An aspartate near the end of the target's chain is the residue to notice first: it is an acidic side chain in a loop, followed directly by an isoleucine, a proline and a tyrosine. The target is a trypsin/subtilisin inhibitor-like protein from Chenopodioideae, the plant group of beet and spinach, and the sequence may be one domain of it. No binding has been measured for anything described here; structures and outcomes alike are computed.

Target sequence: MGFPPCTNPRKCQDSACCTQGKKCEWPELLGKHADVAKRIIERDDPQVTVLIQSKDSMNNFNYEFCCNRVIIFAYHGVVDIPYPQVG
Starting binder, a minibinder of 64 residues: QAFSKEDLRSIVRIAERLFRRAGANPRAEQILRMLKSYAQYDSPRAFRYFVQLFQELFRLLREQ

The two are predicted to dock like this:
């Protein structure tokens, strides 16, 4: 899966910094199918790239913090913790 | 942040020992793998994810 060129020019350390007060997290998507959650996030924030990461196959969890990305962590195809948030 | 990396690693070691006996909980095992990974990296995202993962892991431990 292509990783977007990461942008974080303000050197944000949390999701709210990236969106400057606009919606930056989706805890309400826990338990939804990951494909449905991806469409909802893309609707809510068209500027981010949404990646679905399967927790079943993860060996490397260290991703750079990026204001232009949302990672959906999926367990058996369903949105799991940590809930989706910009970064 | 309130915790050092050494503190986080110590907490993960304790959780690993507790789940060694329970070994049959695949959800706890997956969460523990993520906690171990994030405890080793100096990343702003690691700390924010650690809290959510840790809260769920403790919930699962209390159910045993």
């Amino acid at each position: 899966m292509g990783f977007p060129p990461c942008t974080n020019p303000r050197k944000c350390q949390d999701s709210a910094c990236c969106t400057q007060g606009k919606k930056c997290e989706w805890p309400e998507l826990l338990g939804k199918h990951a494909d449905v959650a991806k469409r909802i996030i893309e609707r809510d924030d068209p500027q981010v790239t949404v990646l679905i990461q399967s927790k079943d196959s993860m060996n490397n969890f260290n991703y750079e913090f990026c204001c232009n990305r949302v990672i959906i962590f999926a367990y058996h195809g369903v949105v799991d913790i940590p809930y989706p948030q910009v970064g | 942040q309130a915790f050092s990396k050494e503190d986080l690693r110590s907490i993960v070691r304790i959780a690993e020992r507790l789940f060694r006996r329970a070994g049959a909980n695949p959800r706890a095992e997956q969460i523990l793998r993520m906690l171990k990974s994030y405890a080793q990296y100096d990343s702003p995202r690691a700390f924010r994810y650690f809290v959510q993962l840790f809260q769920e892991l403790f919930r699962l431990l209390r159910e045993q």

That aspartate is Asp80, and Ile81, Pro82 and Tyr83 follow it. In the model, the site also takes in the target's Phe61, Phe73, Met58, Tyr75 and Lys55. The binder covers it with helix 2, which carries Arg27, Gln30, Met34 and Tyr38, and helix 3, which carries Arg45, Tyr49, Gln52 and Leu53. The starting binder is the first incumbent. Each candidate makes one substitution in the incumbent and takes its place only if it is predicted to be better.

The first candidate changes Leu53 on helix 3, a greasy side chain resting against the target's Ile81 and Pro82, to polar asparagine. Is complex formation with the target favoured or disfavoured by L53N?

Prediction: Neither; formation is about as likely as with the incumbent, which stays. Asn53 has no lasting contact with the target, and the whole binder settles in a different pose. The lost contacts alone would suggest a cost, so they do not explain the level result.

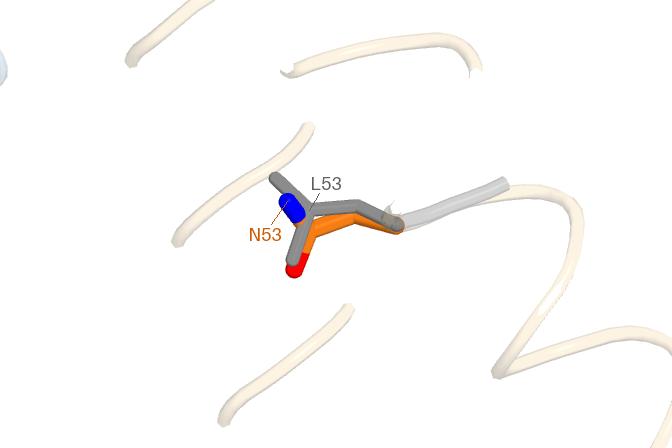
L53N with the old side chain in gray and the new one in orange, the old binder laid onto the new pose; target residues would be blue, but none is close enough to be drawn. The close-ups each come from a single predicted structure, whose polar contacts are dashed; the text counts only contacts that most of the models share.

Arg48 on helix 3 uses its side chain to hydrogen-bond to the backbone of the target's Gln13. The next candidate puts a negative charge there instead of a positive one. Should I prioritize R48E when choosing which binders to make?

Prediction: No, deprioritize it; binding is expected to fall, and the incumbent is kept. Glu48 finds no steady partner on the target, and the pose shifts. Losing the hydrogen bond to Gln13 may contribute, but with the binder placed differently the cause is uncertain.

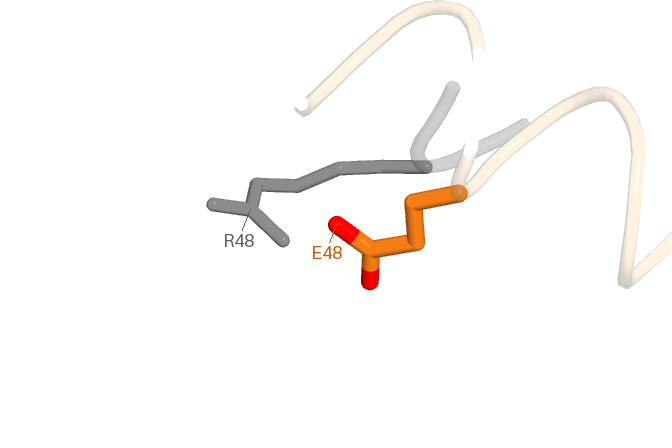
R48E, with the old binder laid onto the new pose and no target residue close enough to be drawn.

Pro44, at helix 3, rests on the target's Gln13. This candidate swaps it for valine, another small nonpolar residue. If P44V were made, would binding to the target suffer?

Prediction: No, it should hold steady, at about the incumbent's level, so the incumbent remains. Val44 still sits against Gln13. The likely reason is that one modest greasy side chain does much the same job as the other.

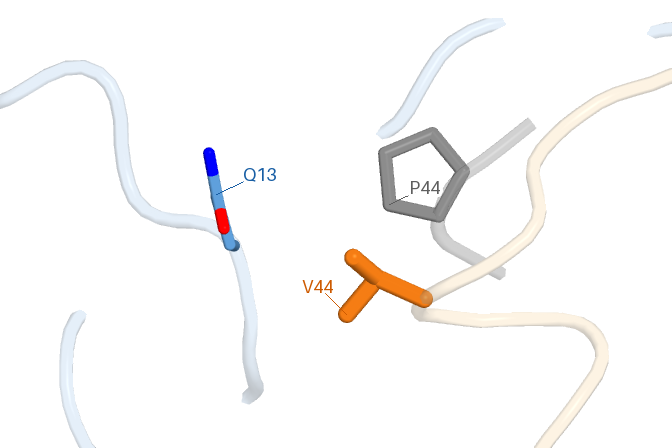
P44V beside the target's Gln13.

Arg45 on helix 3 looks busy: its side chain hydrogen-bonds to the backbone of the target's Tyr63 and Gly87 and lies against Tyr63, yet it also sits close to Arg69, which has the same charge. Glycine removes all of that side chain. Is complex formation with the target favoured or disfavoured by R45G?

Prediction: Neither; formation is essentially unaffected, and the incumbent stands. Gly45 makes only a slight contact with the target's Phe65. One inference is that the arginine's hydrogen bonds are offset by its closeness to a like charge.

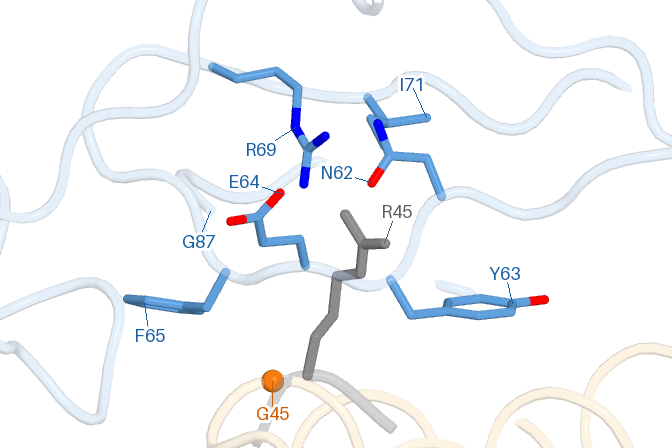
R45G among the target's Asn62, Tyr63, Glu64, Phe65, Arg69, Ile71 and Gly87.

Pro26 on helix 2 has only a light contact with the target's Tyr75. The candidate installs a large aromatic ring there. Should I prioritize P26F when choosing which binders to make?

Prediction: No particular reason; binding is expected to be about unchanged, and the incumbent is retained. Phe26 does reach the target, lying against Asp56, Ser57 and Met58, and the binder's Glu29, Gln30 and Arg33 also gain contact with Met58. In exchange, Gln30 leaves Tyr75, Met34 leaves Lys55 and Leu53 leaves Pro82. The gains and losses plausibly cancel.

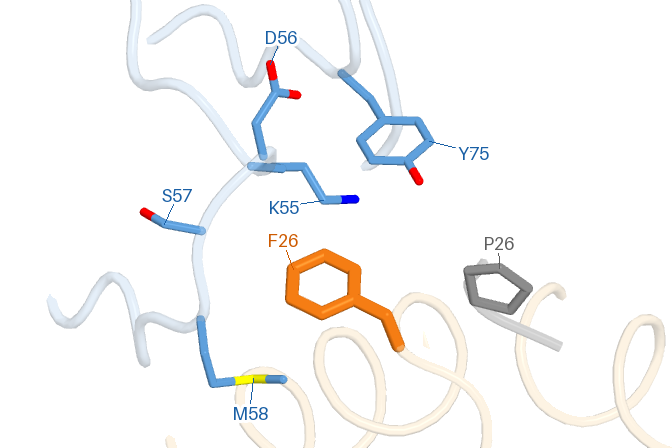
P26F near the target's Lys55, Asp56, Ser57, Met58 and Tyr75.

Tyr49 on helix 3 is in contact with the target's Phe73, Pro82 and Gln85. Isoleucine is still greasy but smaller, and it has no ring. If Y49I were made, would binding to the target suffer?

Prediction: Yes, it would be expected to suffer, so the incumbent keeps its place. Ile49 holds on to Pro82 but loses Phe73 and Gln85, and the binder's Leu53 also comes away from Pro82. The smaller side chain probably covers too little of this patch.

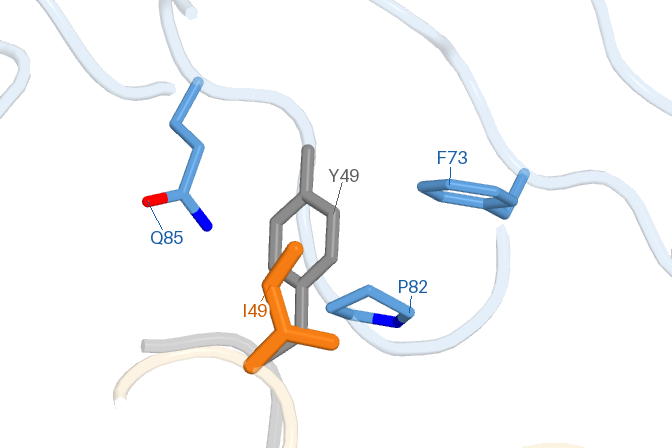
Y49I beside the target's Phe73, Pro82 and Gln85.

Met34 on helix 2 is central to the greasy contact, touching the target's Lys55, Met58, Phe61 and Phe73. The candidate replaces this long, flexible side chain with a branched one. Is complex formation with the target favoured or disfavoured by M34I?

Prediction: Disfavoured; the candidate is modelled as worse than the incumbent, which continues. The model does not settle on a trustworthy placement, so there are no new contacts to interpret. Since isoleucine is also greasy, the difference may lie in shape and reach rather than polarity.

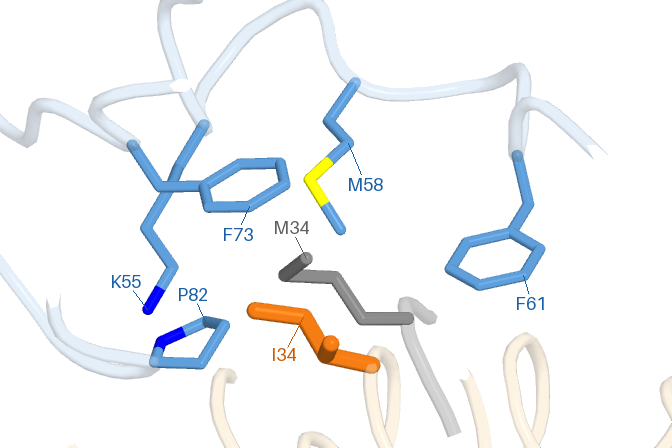
M34I near the target's Lys55, Met58, Phe61, Phe73 and Pro82.

Gln52 on helix 3 lies against the target's Pro82 and Tyr83, and its side chain hydrogen-bonds to the backbone of Tyr83. This candidate offers a bulky aromatic side chain instead. Should I prioritize Q52Y when choosing which binders to make?

Prediction: No, deprioritize it; binding is expected to fall by a large margin, leaving the incumbent in place. No reliable pose emerges, so the fate of individual contacts is unknown. A plausible reading is that the larger ring cannot replace the compact, polar glutamine here.

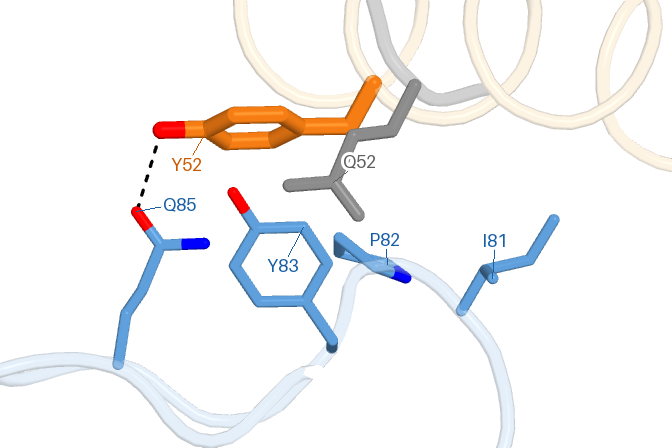
Q52Y beside the target's Ile81, Pro82, Tyr83 and Gln85.

Arg27 on helix 2 forms a salt bridge with the target's Asp80, while also lying close to Lys55, a like charge. Glutamine stays polar but gives up the charge. If R27Q were made, would binding to the target suffer?

Prediction: Yes, it would be expected to suffer, and the incumbent is unchanged. Gln27 keeps no steady contact with the target. Relief from the like charge of Lys55 apparently does not make up for the lost salt bridge to Asp80.

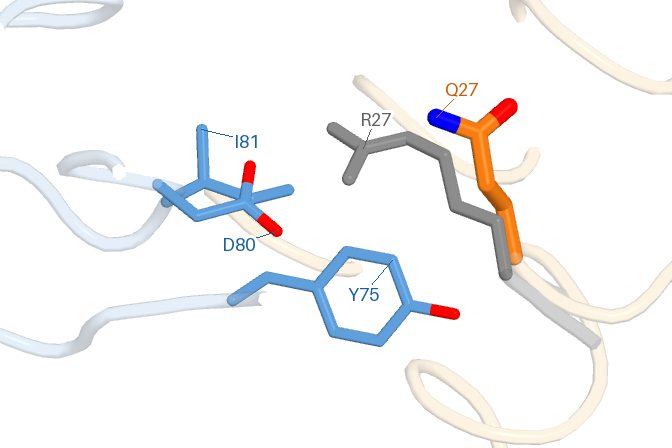
R27Q near the target's Tyr75, Asp80 and Ile81.

Arg45 is up for substitution again, still with its hydrogen bonds to the backbone of the target's Tyr63 and Gly87, its contact with Tyr63 and its closeness to Arg69. This time an aromatic residue takes its place. Is complex formation with the target favoured or disfavoured by R45Y?

Prediction: Neither; formation is expected to be about the same, and the incumbent holds. Tyr45 lies against the target's Phe65 instead. Glycine and tyrosine both come out level with arginine, which suggests that this position is tolerant and that neither the charge nor the size of its side chain matters much.

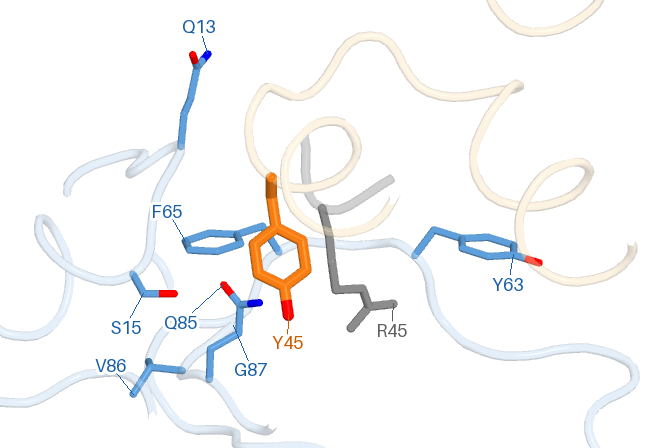
R45Y among the target's Gln13, Ser15, Tyr63, Phe65, Gln85, Val86 and Gly87.

Pro26, with its light touch on the target's Tyr75, is now exchanged for a greasy residue without a ring. Should I prioritize P26L when choosing which binders to make?

Prediction: No particular reason; binding is expected to be about unchanged, so the incumbent stays on. Leu26 has no lasting contact with the target, and the binder's Leu53 loses Pro82. Together with P26F, this suggests that neither removing the proline nor adding grease is enough to help here.

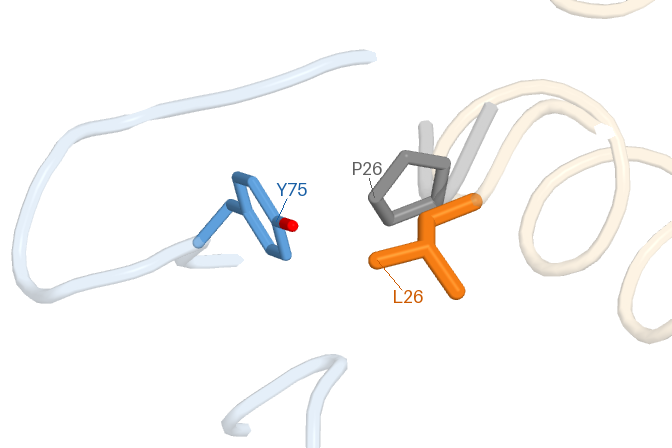
P26L beside the target's Tyr75.

Gln52 also returns, with its contacts to the target's Pro82 and Tyr83 and its hydrogen bond to the backbone of Tyr83. Histidine is a smaller ring than tyrosine, and a polar one. If Q52H were made, would binding to the target suffer?

Prediction: Yes, it would be expected to suffer badly, and the incumbent is not displaced. Again the model reaches no dependable pose. Both rings tried here do poorly, the polar one included, so polarity alone does not seem to be enough to replace glutamine.

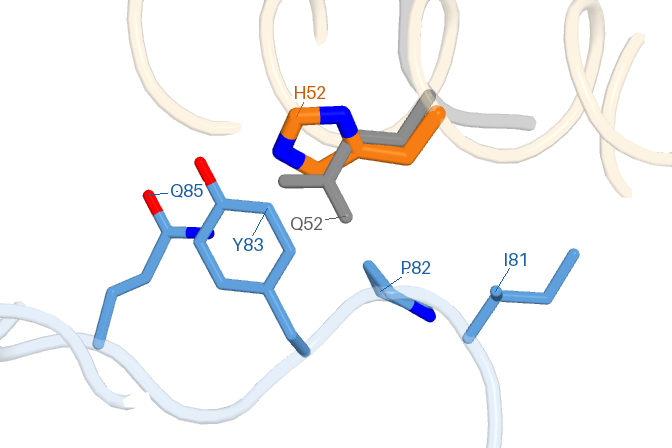
Q52H near the target's Ile81, Pro82, Tyr83 and Gln85.

Gln30 on helix 2 lies against the target's Lys55 and Tyr75, and its side chain hydrogen-bonds to the backbone of Lys55. The candidate puts a much larger aromatic side chain in this spot. Is complex formation with the target favoured or disfavoured by Q30Y?

Prediction: Disfavoured; it is modelled as worse than the incumbent, which remains. The placement is too uncertain to read any contacts from it. Tyrosine may simply be too bulky for this part of helix 2.

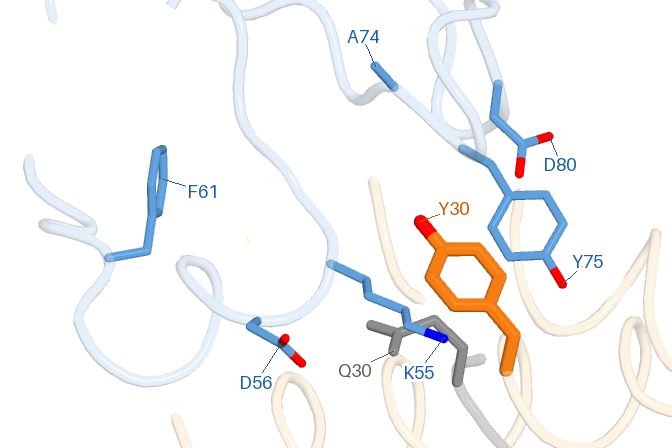
Q30Y among the target's Lys55, Asp56, Phe61, Ala74, Tyr75 and Asp80.

Pro26 is tested once more, its light contact with the target's Tyr75 unchanged, this time with a negatively charged replacement. Should I prioritize P26E when choosing which binders to make?

Prediction: Yes, prioritize it; binding is expected to rise, and the candidate carrying Glu26 becomes the new incumbent. The contacts do not readily explain the gain. Glu26 sits near the target's Asp56, a like charge, which should not help by itself. Nearby, the binder's Arg27 now rests on Tyr75, while Gln30 no longer does. Phenylalanine and leucine bring no gain at this position, so the benefit seems particular to glutamate.

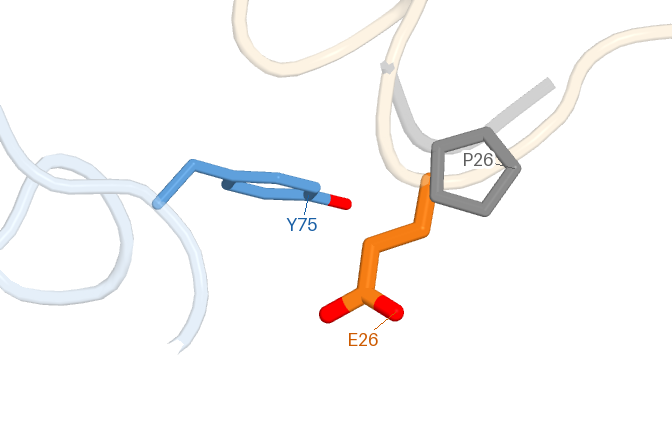
P26E beside the target's Tyr75.

With Glu26 in place, Tyr38 on helix 2 lies against the target's Phe61, and its side chain hydrogen-bonds to the backbone of the same residue. Phenylalanine keeps the ring and drops the hydroxyl. If Y38F were made, would binding to the target suffer?

Prediction: Yes, it would be expected to suffer, so the incumbent with Glu26 is kept. Phe38 turns to the target's Tyr63 and Phe73 and loses Phe61. Elsewhere, Met34 swaps Phe61 for Met58, and Arg27 leaves Tyr75. The missing hydroxyl, and the hydrogen bond that goes with it, is a likely part of the cost.

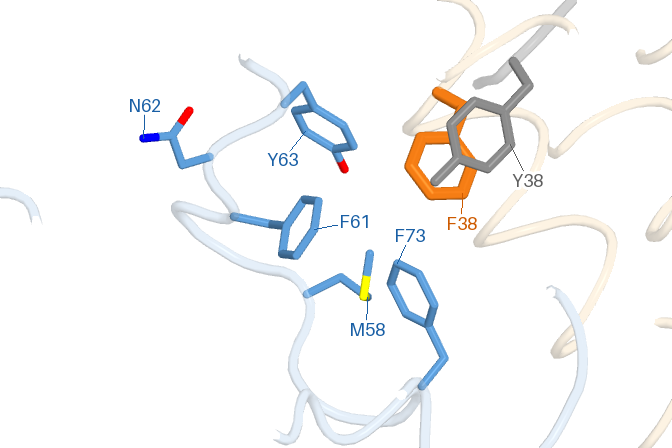
Y38F near the target's Met58, Phe61, Asn62, Tyr63 and Phe73.

Glu56 on helix 3 rests on the target's Ile81. Asparagine is shorter and uncharged. Is complex formation with the target favoured or disfavoured by E56N?

Prediction: Disfavoured, and strongly; the incumbent stays where it is. Asn56 still touches Ile81, so the local contact does not account for so large a drop. Farther off, Ser37 gains a hydrogen bond to the target's Tyr63, while Gln30 loses one to Lys55 and Arg45 loses one to the backbone of Tyr63. Why a change at position 56 should go with these shifts is unclear.

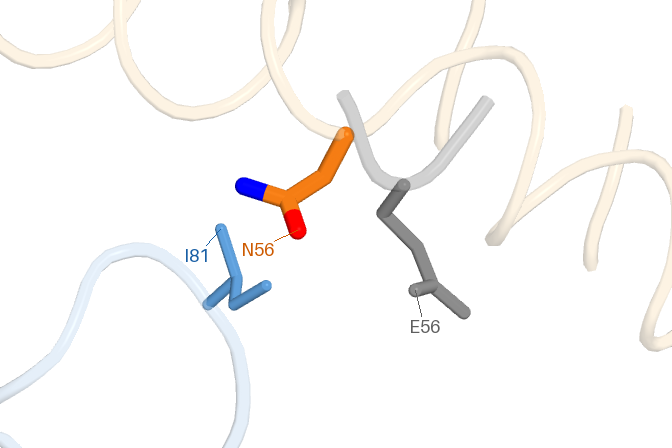
E56N beside the target's Ile81.

Tyr49 comes up again, in contact with the target's Phe73, Pro82 and Gln85 as before. Arginine is long enough to reach across the patch but carries a charge. Should I prioritize Y49R when choosing which binders to make?

Prediction: No, deprioritize it; binding is expected to fall sharply, and the incumbent is retained. Arg49 is not short of partners: it hydrogen-bonds to Tyr63 and to the backbone of Gln85, and touches Tyr63, Pro82 and Gln85. What it loses is Phe73, as isoleucine does. The inference is that this greasy spot wants an aromatic ring, and that new polar contacts do not replace one.

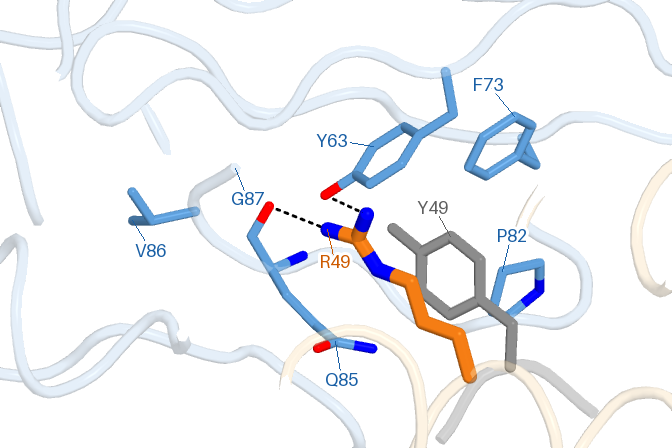
Y49R among the target's Tyr63, Phe73, Pro82, Gln85, Val86 and Gly87.

In the incumbent, Gln30 on helix 2 hydrogen-bonds to the target's Lys55 and lies against it. This candidate trims the side chain to a small polar one. If Q30S were made, would binding to the target suffer?

Prediction: No, binding would be expected to improve, and the candidate with Ser30 takes over as the incumbent. Ser30 itself only grazes Lys55 and Tyr75. Meanwhile the binder's Ile31 comes to rest on the target's Ile81, and Arg27 is no longer close to the like charge of Lys55. With tyrosine worse and serine better, a smaller side chain seems to suit this position.

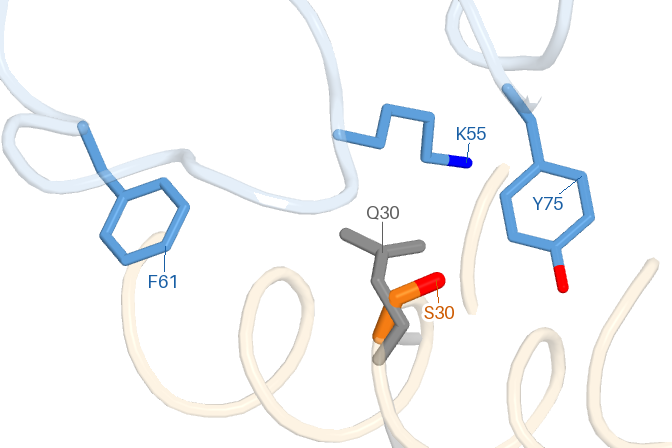
Q30S near the target's Lys55, Phe61 and Tyr75.

The overall best is therefore the starting binder with P26E/Q30S. It is predicted to be far better than the start, and its modelled interface is confident.

Final binder: QAFSKEDLRSIVRIAERLFRRAGANERAESILRMLKSYAQYDSPRAFRYFVQLFQELFRLLREQ

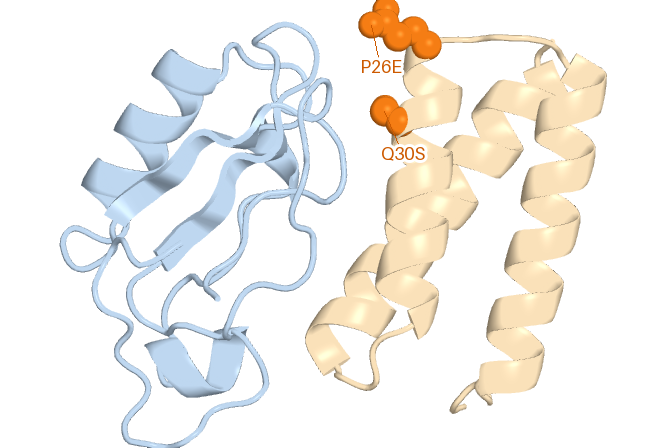
The whole final complex, with the target in pale blue, the binder in pale orange, and the side chains that differ from the start shown as orange spheres.

What does this target want from a binder? On helix 2, the predictions favor a positive charge at position 27 to pair with the target's Asp80; methionine rather than isoleucine at 34, against Phe61 and Phe73; and tyrosine at 38, hydroxyl included, at Phe61. Position 30 does best with a small polar residue and worse with a bulky ring. Glutamate is preferred at 26, although the contacts leave the reason open.

On helix 3, the predictions favor tyrosine at 49, where both a smaller greasy residue and a charged one lose Phe73, and glutamine at 52, beside Pro82 and Tyr83, where both rings tried do very poorly. Keeping glutamate at 56 is also favored, for reasons the contacts do not show. A negative charge at 48 is best avoided, though the shifted pose makes that lesson less certain. Positions 44, 45 and 53 tolerate the changes tried, so they look like places for freedom rather than for large gains.

The broader lesson is that counting contacts can mislead. Here a smaller side chain that touches less is predicted to help, while an arginine with several new partners is predicted to do great harm.